The surface our binder covers is a patch of beta strands and the loops around them, where aromatic and other hydrophobic side chains lie among charged ones. It belongs to a bacterial protein of the thermonuclease family, and our sequence may be just one domain of it. The binder is a helical miniprotein of 94 residues. Every structure and every verdict on binding here comes from computation, with no experimental measurement behind it.

Here is the target: MTGAVFGLLLFSIGLPARAGDSLYGTITEVKRADVVVLDYGEGQMELKLIGIEVPTEAAFAAQSKSFVSNLVLGKSARMRFQYRTPEGVMLVRLFTDDPVIGIKEVAVELVRAGLARRQEDYDFKYGELTRAERDARTARRGLWAAEQQ

And here is the starting binder: DVLEAYLRGELTDSDVPAALRFLARLLRRLERTQSGPRAESFRATRAEAEELLASGDGTPAQVRLLFIEVFGTQGLDDDDSPEEKKRFVRRVME

Predicted structure:
Amino acid sequence: MTGAVFGLLLFSIGLPARAGDSLYGTITEVKRADVVVLDYGEGQMELKLIGIEVPTEAAFAAQSKSFVSNLVLGKSARMRFQYRTPEGVMLVRLFTDDPVIGIKEVAVELVRAGLARRQEDYDFKYGELTRAERDARTARRGLWAAEQQ
Amino acid sequence: DVLEAYLRGELTDSDVPAALRFLARLLRRLERTQSGPRAESFRATRAEAEELLASGDGTPAQVRLLFIEVFGTQGLDDDDSPEEKKRFVRRVME
């Protein structure tokens, strides 16, 4: 009869020893291309991706949501908290944590695929969103495929 | 101290009340340095810490999430050293 001791040891070792200040979990739902649900074992929380604007046009919105679902749904992910709005919205940077996919930032991959825009005058520390948007525009991906956007 | 326990991943149930008091104080000071939506966000986060303290239902995982939120507002995460995080806290609390 060791269930309580076993459960405590697993719980104590998992999160804080591994990632410092990061939160790890499984993505259990993709509500929109930029809104997902993370199950971190002790609970779940709704996360919104910072720094991007997802398309409002129905076809692109559906493509963007499908892209994120294929990338993260049912898989391990890591979040880095950035900002919590007064309404309680958790704005984050979200990273895949999967042996096959590797480590990819979801917002950056959306922009690189032409399935979201970089928010005006916003970028991460190393210019990740600007470069991803440049790549998408140069390759005429998604939103950038037509001459009229 | 509770900050050291957080940074080492060693927070226990007995640390929770002291850590929540520390976080509430830290968040109050951060609120006073801001205006508009940023100040409102710190106020809301402080209210959460105070609710957990008052209820007695707070857990080390919830405390850790609040620390993650505080450091994240300053662009600090697991890529940044414990010393950098301590310097930030000292600046705010002094």

Mutations are always in the binder, and each design is built on the best design so far and compared with it. At the outset, the binder cannot be placed on the target with confidence.

We begin with D77A, which may render the binder less potent at binding the target than the starting design. It trades an acidic side chain in a binder loop for a methyl group. Neither version has a reliable placement, so we cannot point to a lost contact. We keep Asp77.

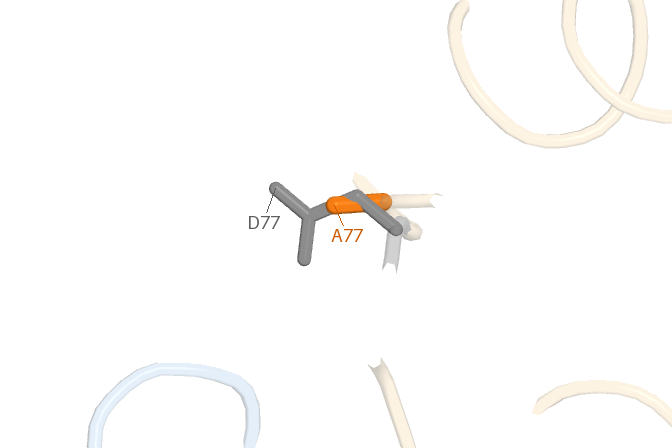
D77A, with the old binder laid onto the new pose and no target residue near enough to draw; in all close-ups the old side chain is gray, the new one orange and target residues blue. These views use one predicted model apiece and draw its polar contacts as dashes; the text counts only contacts that most of the models share.

For P37E, predicted affinity is lower than for the starting design. In the binder's third helix, a rigid proline gives way to a flexible, negatively charged glutamate. The binding arrangement remains uncertain, leaving no contacts to explain the drop, and Pro37 stays.

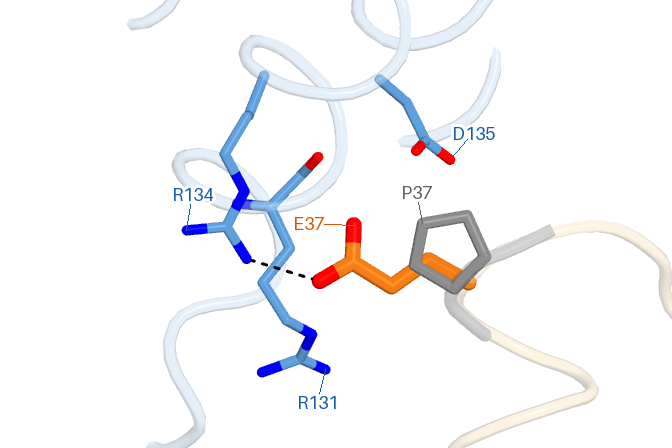
P37E, with the old binder laid onto the new pose, beside target Arg131, Arg134 and Asp135.

Under R38A, modelled binding is worse. This mutation removes a long, positively charged side chain from the same helix. We cannot tell whether the arginine matters to the target or to the binder itself, since neither complex is dependable. We leave it in place.

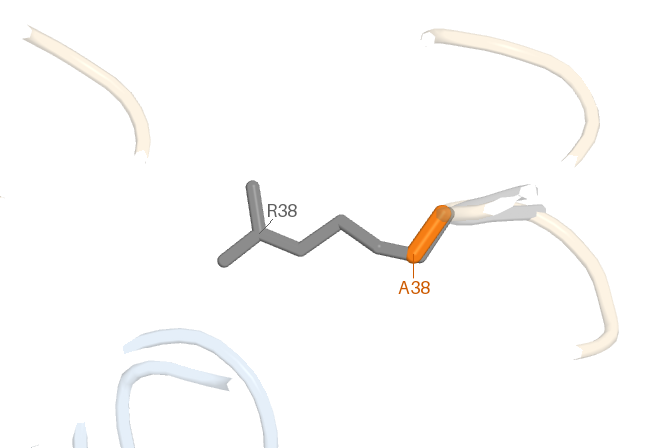
R38A, with the old binder laid onto the new pose and no target residue within drawing range.

Next we assess P37Y+S41Y, and this variant is expected to bind less strongly than the best design so far. Both mutations put large aromatic rings on the third helix. Tyrosine often serves interfaces well, but here no settled binding mode emerges, and we cannot divide the loss between the two. Neither is kept.

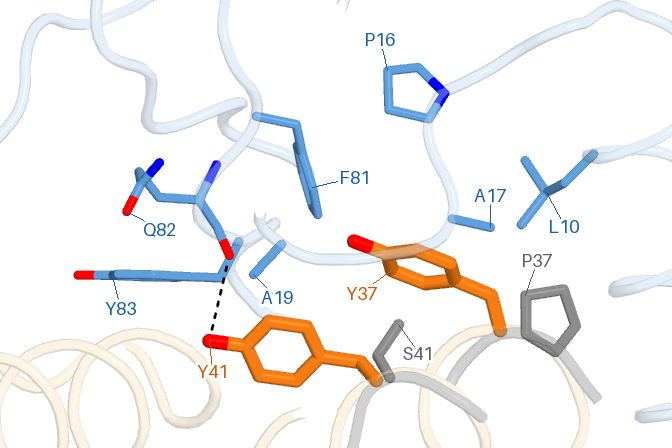
P37Y+S41Y, with the old binder laid onto the new pose, near target residues including Phe81, Gln82 and Tyr83.

E40I may make the binder less potent. Still on the third helix, it exchanges a charge for a branched hydrocarbon. The binder's position is as doubtful as before, so the cause is unknown, and we retain Glu40.

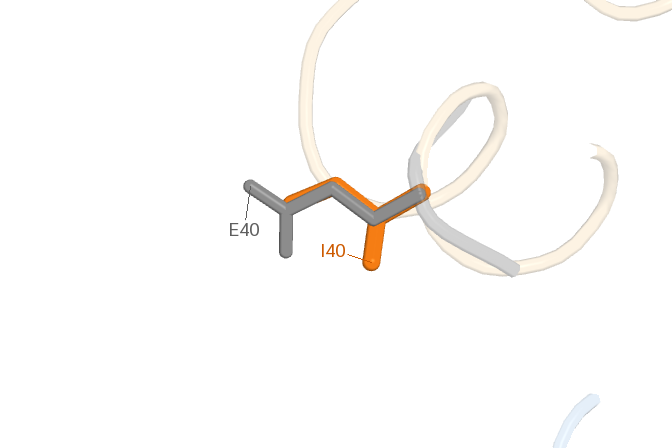
E40I, with the old binder laid onto the new pose and no target residue close enough to show.

With K85Y, computed affinity is lower. A positive lysine in the binder's fifth helix becomes a neutral aromatic residue. Again there is no trustworthy interface to interpret, and the lysine remains.

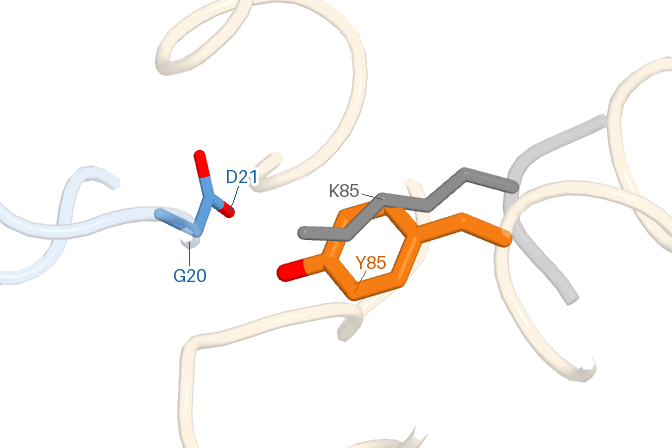
K85Y, with target Gly20 and Asp21.

Under S41L+L65I, binding is predicted to be worse. The first mutation replaces a small hydroxyl with a hydrophobic side chain on the third helix, and the second moves a branch point closer to the backbone on the fourth. Without a secure placement we can blame neither one, and we continue from the starting sequence.

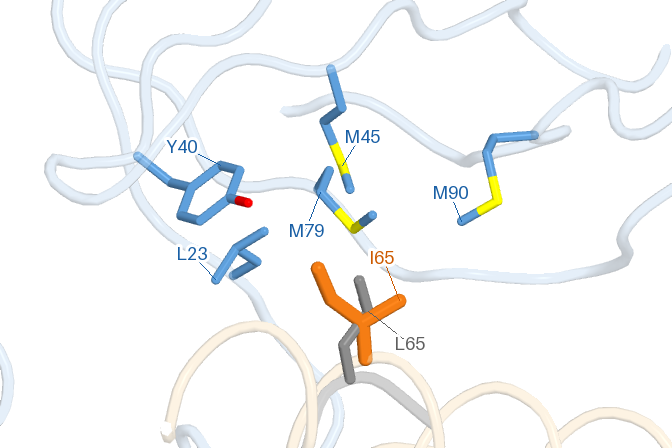
L65I, one of the two mutations, with target Leu23, Tyr40, Met45, Met79 and Met90.

Now we assess E69Q, and the variant is predicted to bind far more strongly than the best design so far. Where the glutamate version has no dependable placement, we now get one, with Gln69 on the binder's fourth helix resting against target Phe81 and Met90.

Glutamine has nearly the shape of glutamate but carries no charge. A carboxylate is costly to pull out of water and set beside hydrophobic groups, so a reasonable inference is that the neutral amide suits this spot better. E69Q is carried forward, and we now have contacts to reason from.

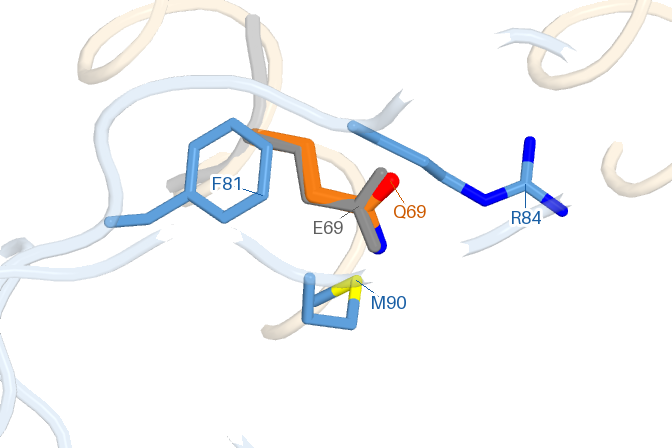
E69Q, with target Phe81, Arg84 and Met90.

L7I+S41W may leave the binder less potent than the best design so far. Leu7, on the first helix, only grazes target Ala19, and isoleucine makes no lasting contact. Ser41 lies against target Tyr83 and hydrogen bonds to the backbone of Arg84. Tryptophan keeps those interactions and also reaches target Thr85 and Pro86, but the binder sits differently.

So touching more of the target does not guarantee a better prediction. The large ring may be hard to accommodate in the earlier arrangement, although the change at position 7 could also be responsible. We drop both.

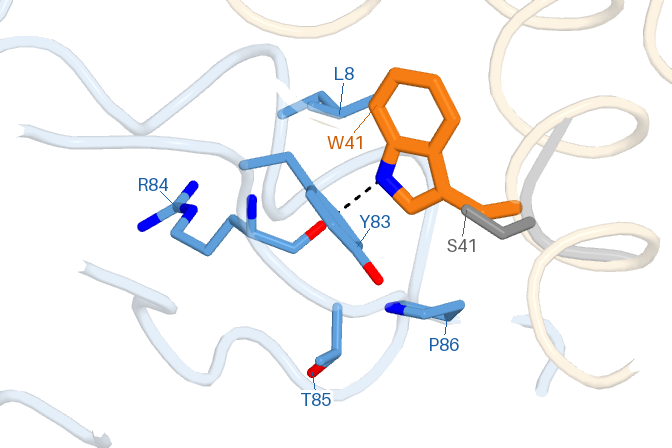
S41W, with the old binder laid onto the new pose, beside target Tyr83, Arg84, Thr85 and Pro86.

For A44V+E48D, predicted affinity is much higher. Both positions are on the third helix. Ala44 only brushes target Arg84 and Pro86, whereas valine packs against them. At position 48, the shorter aspartate preserves the salt bridge that glutamate makes with Arg84.

The rest of the interface adjusts too. Binder Ser41 now leans on target Arg84 and binder Thr73 on target Tyr83, while binder Pro37 leaves target Pro86 and binder Ile68 leaves target Phe81. Valine plausibly fills a gap beside the proline ring and the arginine's hydrocarbon stem, and aspartate may hold the arginine in a more suitable position. We cannot separate their contributions, and both join E69Q in the best design so far.

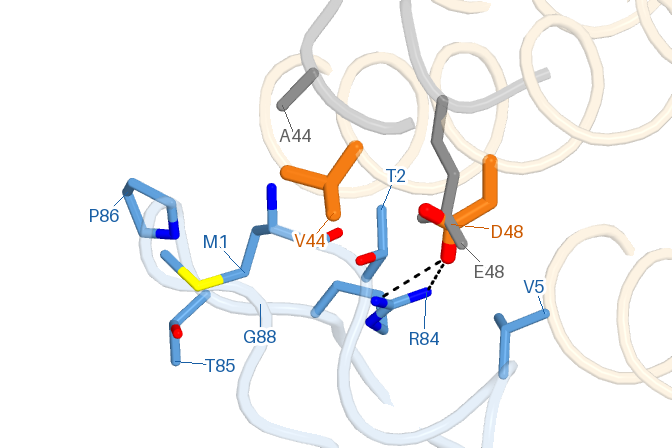
A44V+E48D, with target residues including Arg84, Thr85, Pro86 and Gly88.

Under D48Q+A61P, modelled binding is worse. Binder Asp48's salt bridge to target Arg84 becomes a hydrogen bond from a neutral glutamine. On the fourth helix, proline contacts target Glu42 just as Ala61 does. Losing the charge attraction is a likely cost, but proline also restricts the backbone and can disturb a helix. Either could account for the result, and we adopt neither.

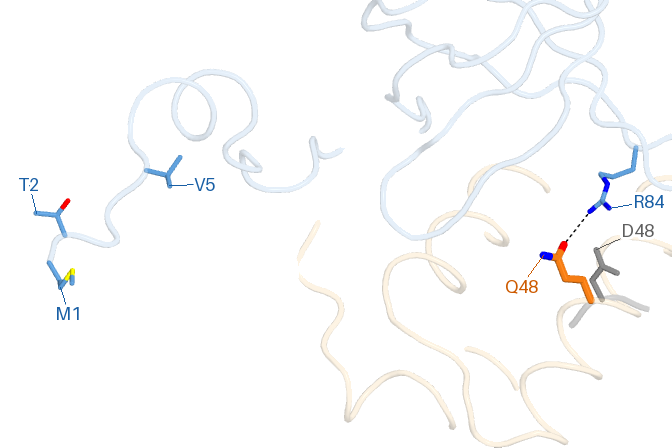
D48Q, with target Met1, Thr2, Val5 and Arg84.

We turn to R43K+D78Y, a variant expected to bind far less strongly than the best design so far. Arg43, on the third helix, has only a glancing contact with target Pro86, and lysine has no steady one. Asp78, in a binder loop, has much more to lose. It nestles against target Gly20 and Asp21, and hydrogen bonds to the backbone of Asp21 and to both backbone and side chain of Ser22. Tyrosine merely rests on Ser22.

Notice that binder Asp78 sits near the like charge of target Asp21, yet removing that repulsion does not rescue this design. Its hydrogen bonds probably outweigh the penalty, though the accompanying R43K keeps us from being sure. Both original residues stay.

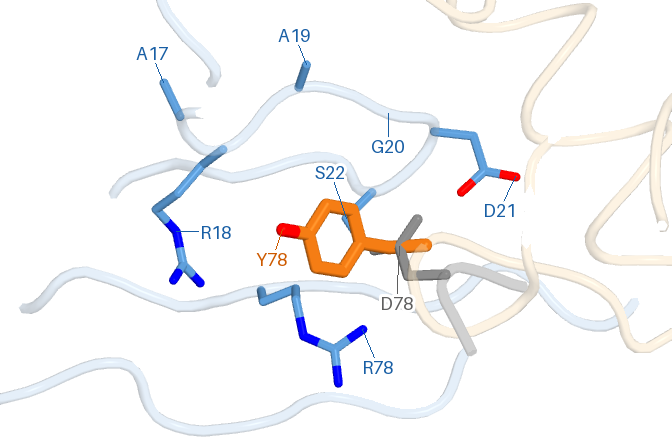
D78Y, with target residues including Gly20, Asp21, Ser22 and Arg78.

G72D may render the binder far less potent. Gly72, on the fourth helix, lightly touches target Phe81 and Gln82. Aspartate presses against target Arg80 and Phe81 and hydrogen bonds to the Phe81 backbone. But the binder shifts, its Arg64 loses a hydrogen bond to the backbone of target Ser22, and its Thr73 comes off target Tyr83.

The likely lesson is that glycine lets this helix approach the strand closely, and a side chain buys local contacts at the expense of the wider fit. We keep Gly72.

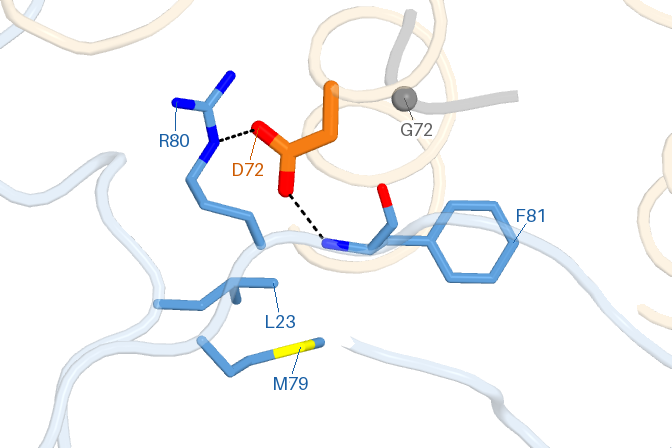
G72D, with target Leu23, Met79, Arg80 and Phe81.

For E51S, computed affinity is about the same. Neither glutamate nor serine at this position on the third helix keeps up a contact with the target, which fits the lack of an effect. We stay with Glu51.

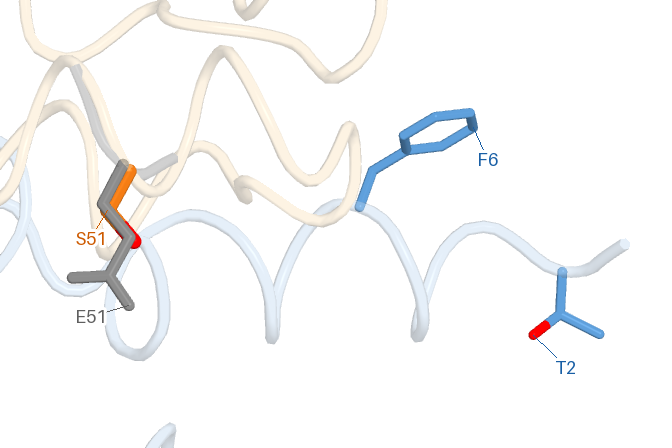
E51S, with target Thr2 and Phe6.

Under Q69E, predicted binding is much worse. This restores the starting residue in our present background, where Gln69 packs against target Phe81 and Met90 and also hydrogen bonds to Arg84. Glutamate keeps the packing and even forms a salt bridge with Arg84. Yet the binder moves. Its Ser41 and Val44 lose their packing against target Arg84 and its Thr73 parts from target Tyr83, although its Asp78 gains packing against target Ser22.

We have now seen glutamine strongly favored over glutamate in two backgrounds. The salt bridge apparently cannot repay the cost of a charge in hydrophobic surroundings, and it may also upset the fit around Arg84. Gln69 stays.

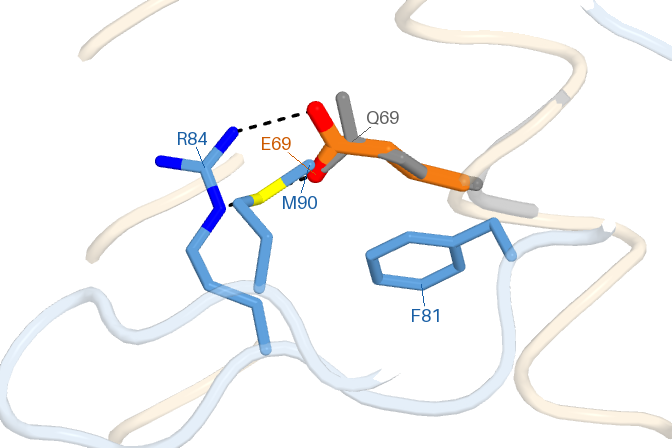
Q69E, with target Phe81, Arg84 and Met90.

When we assess G72V+D77Q, the variant is predicted to bind far less strongly than the best design so far. Beforehand, binder Gly72 skims target Phe81 and Gln82, while binder Asp77 lies against target Arg80 and forms a salt bridge with it. Afterwards, the binder can no longer be placed with confidence.

Valine adds bulk where aspartate is already poorly tolerated, and glutamine removes the charge that pairs with Arg80. Both explanations are plausible, and this design cannot distinguish them. Neither mutation goes forward.

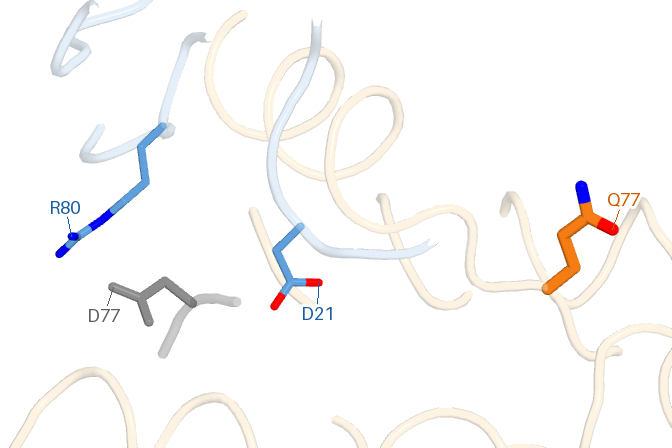
D77Q, with the variant laid onto the earlier design's pose, beside target Asp21 and Arg80.

E51R may leave the binder about as potent as the best design so far. Even with the charge reversed, position 51 makes no persistent contact with the target. Together with the serine result, this suggests that it contributes little to binding. We keep the glutamate.

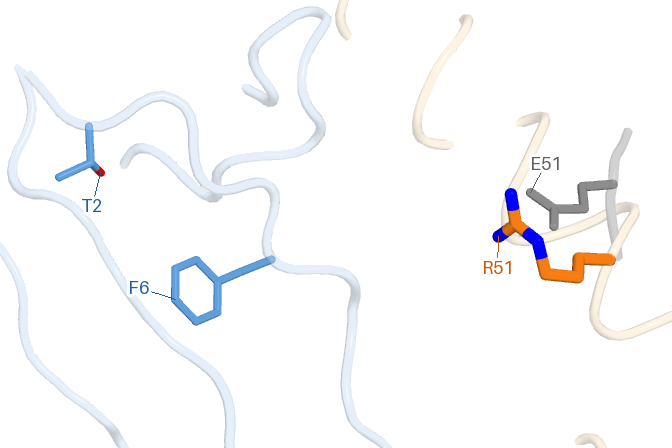
E51R, with target Thr2 and Phe6.

The best design overall is therefore A44V+E48D+E69Q. It is predicted to bind far better than the starting binder, and its interface is modelled with confidence.

Here is its sequence: DVLEAYLRGELTDSDVPAALRFLARLLRRLERTQSGPRAESFRVTRADAEELLASGDGTPAQVRLLFIQVFGTQGLDDDDSPEEKKRFVRRVME

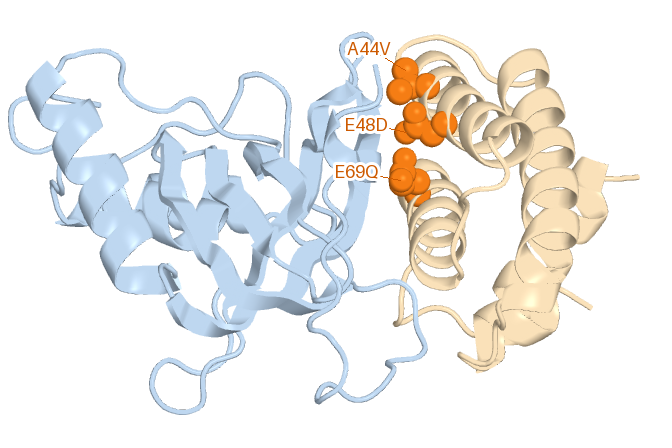
The whole final complex, with the target pale blue, the binder pale orange and the side chains that differ from the start as orange spheres.

So what does this target want? The predictions favor a close fit along its strands, with the clearest evidence for a neutral glutamine at binder position 69, against target Phe81 and Met90 and hydrogen bonded to Arg84. They favor a compact hydrophobic valine at 44, against target Arg84 and Pro86, together with an aspartate at 48 to pair with Arg84. Small residues appear to suit positions 41 and 72, serine at the first and glycine at the second.

They also favor keeping the binder's acidic loop, with Asp77 paired to target Arg80 and Asp78 bonded to target Asp21 and Ser22, although neither is changed alone in a confidently placed complex. Further modelled support comes from binder Leu65 on target Leu23 and Met45, binder Thr73 on target Tyr83, and binder Arg64 on the backbone of target Gly20 and Ser22. Binder Tyr6, Ile68 and Lys85 gather around target Asp21.

The predictions argue against a negative charge at 69 or an added side chain at 72 and, more tentatively, against bulk at 41 or 78 and loss of the charge at 48 or 77. Position 51 seems free to vary. Above all, they favor preserving the fit of the whole interface over gaining an attractive contact that moves the binder.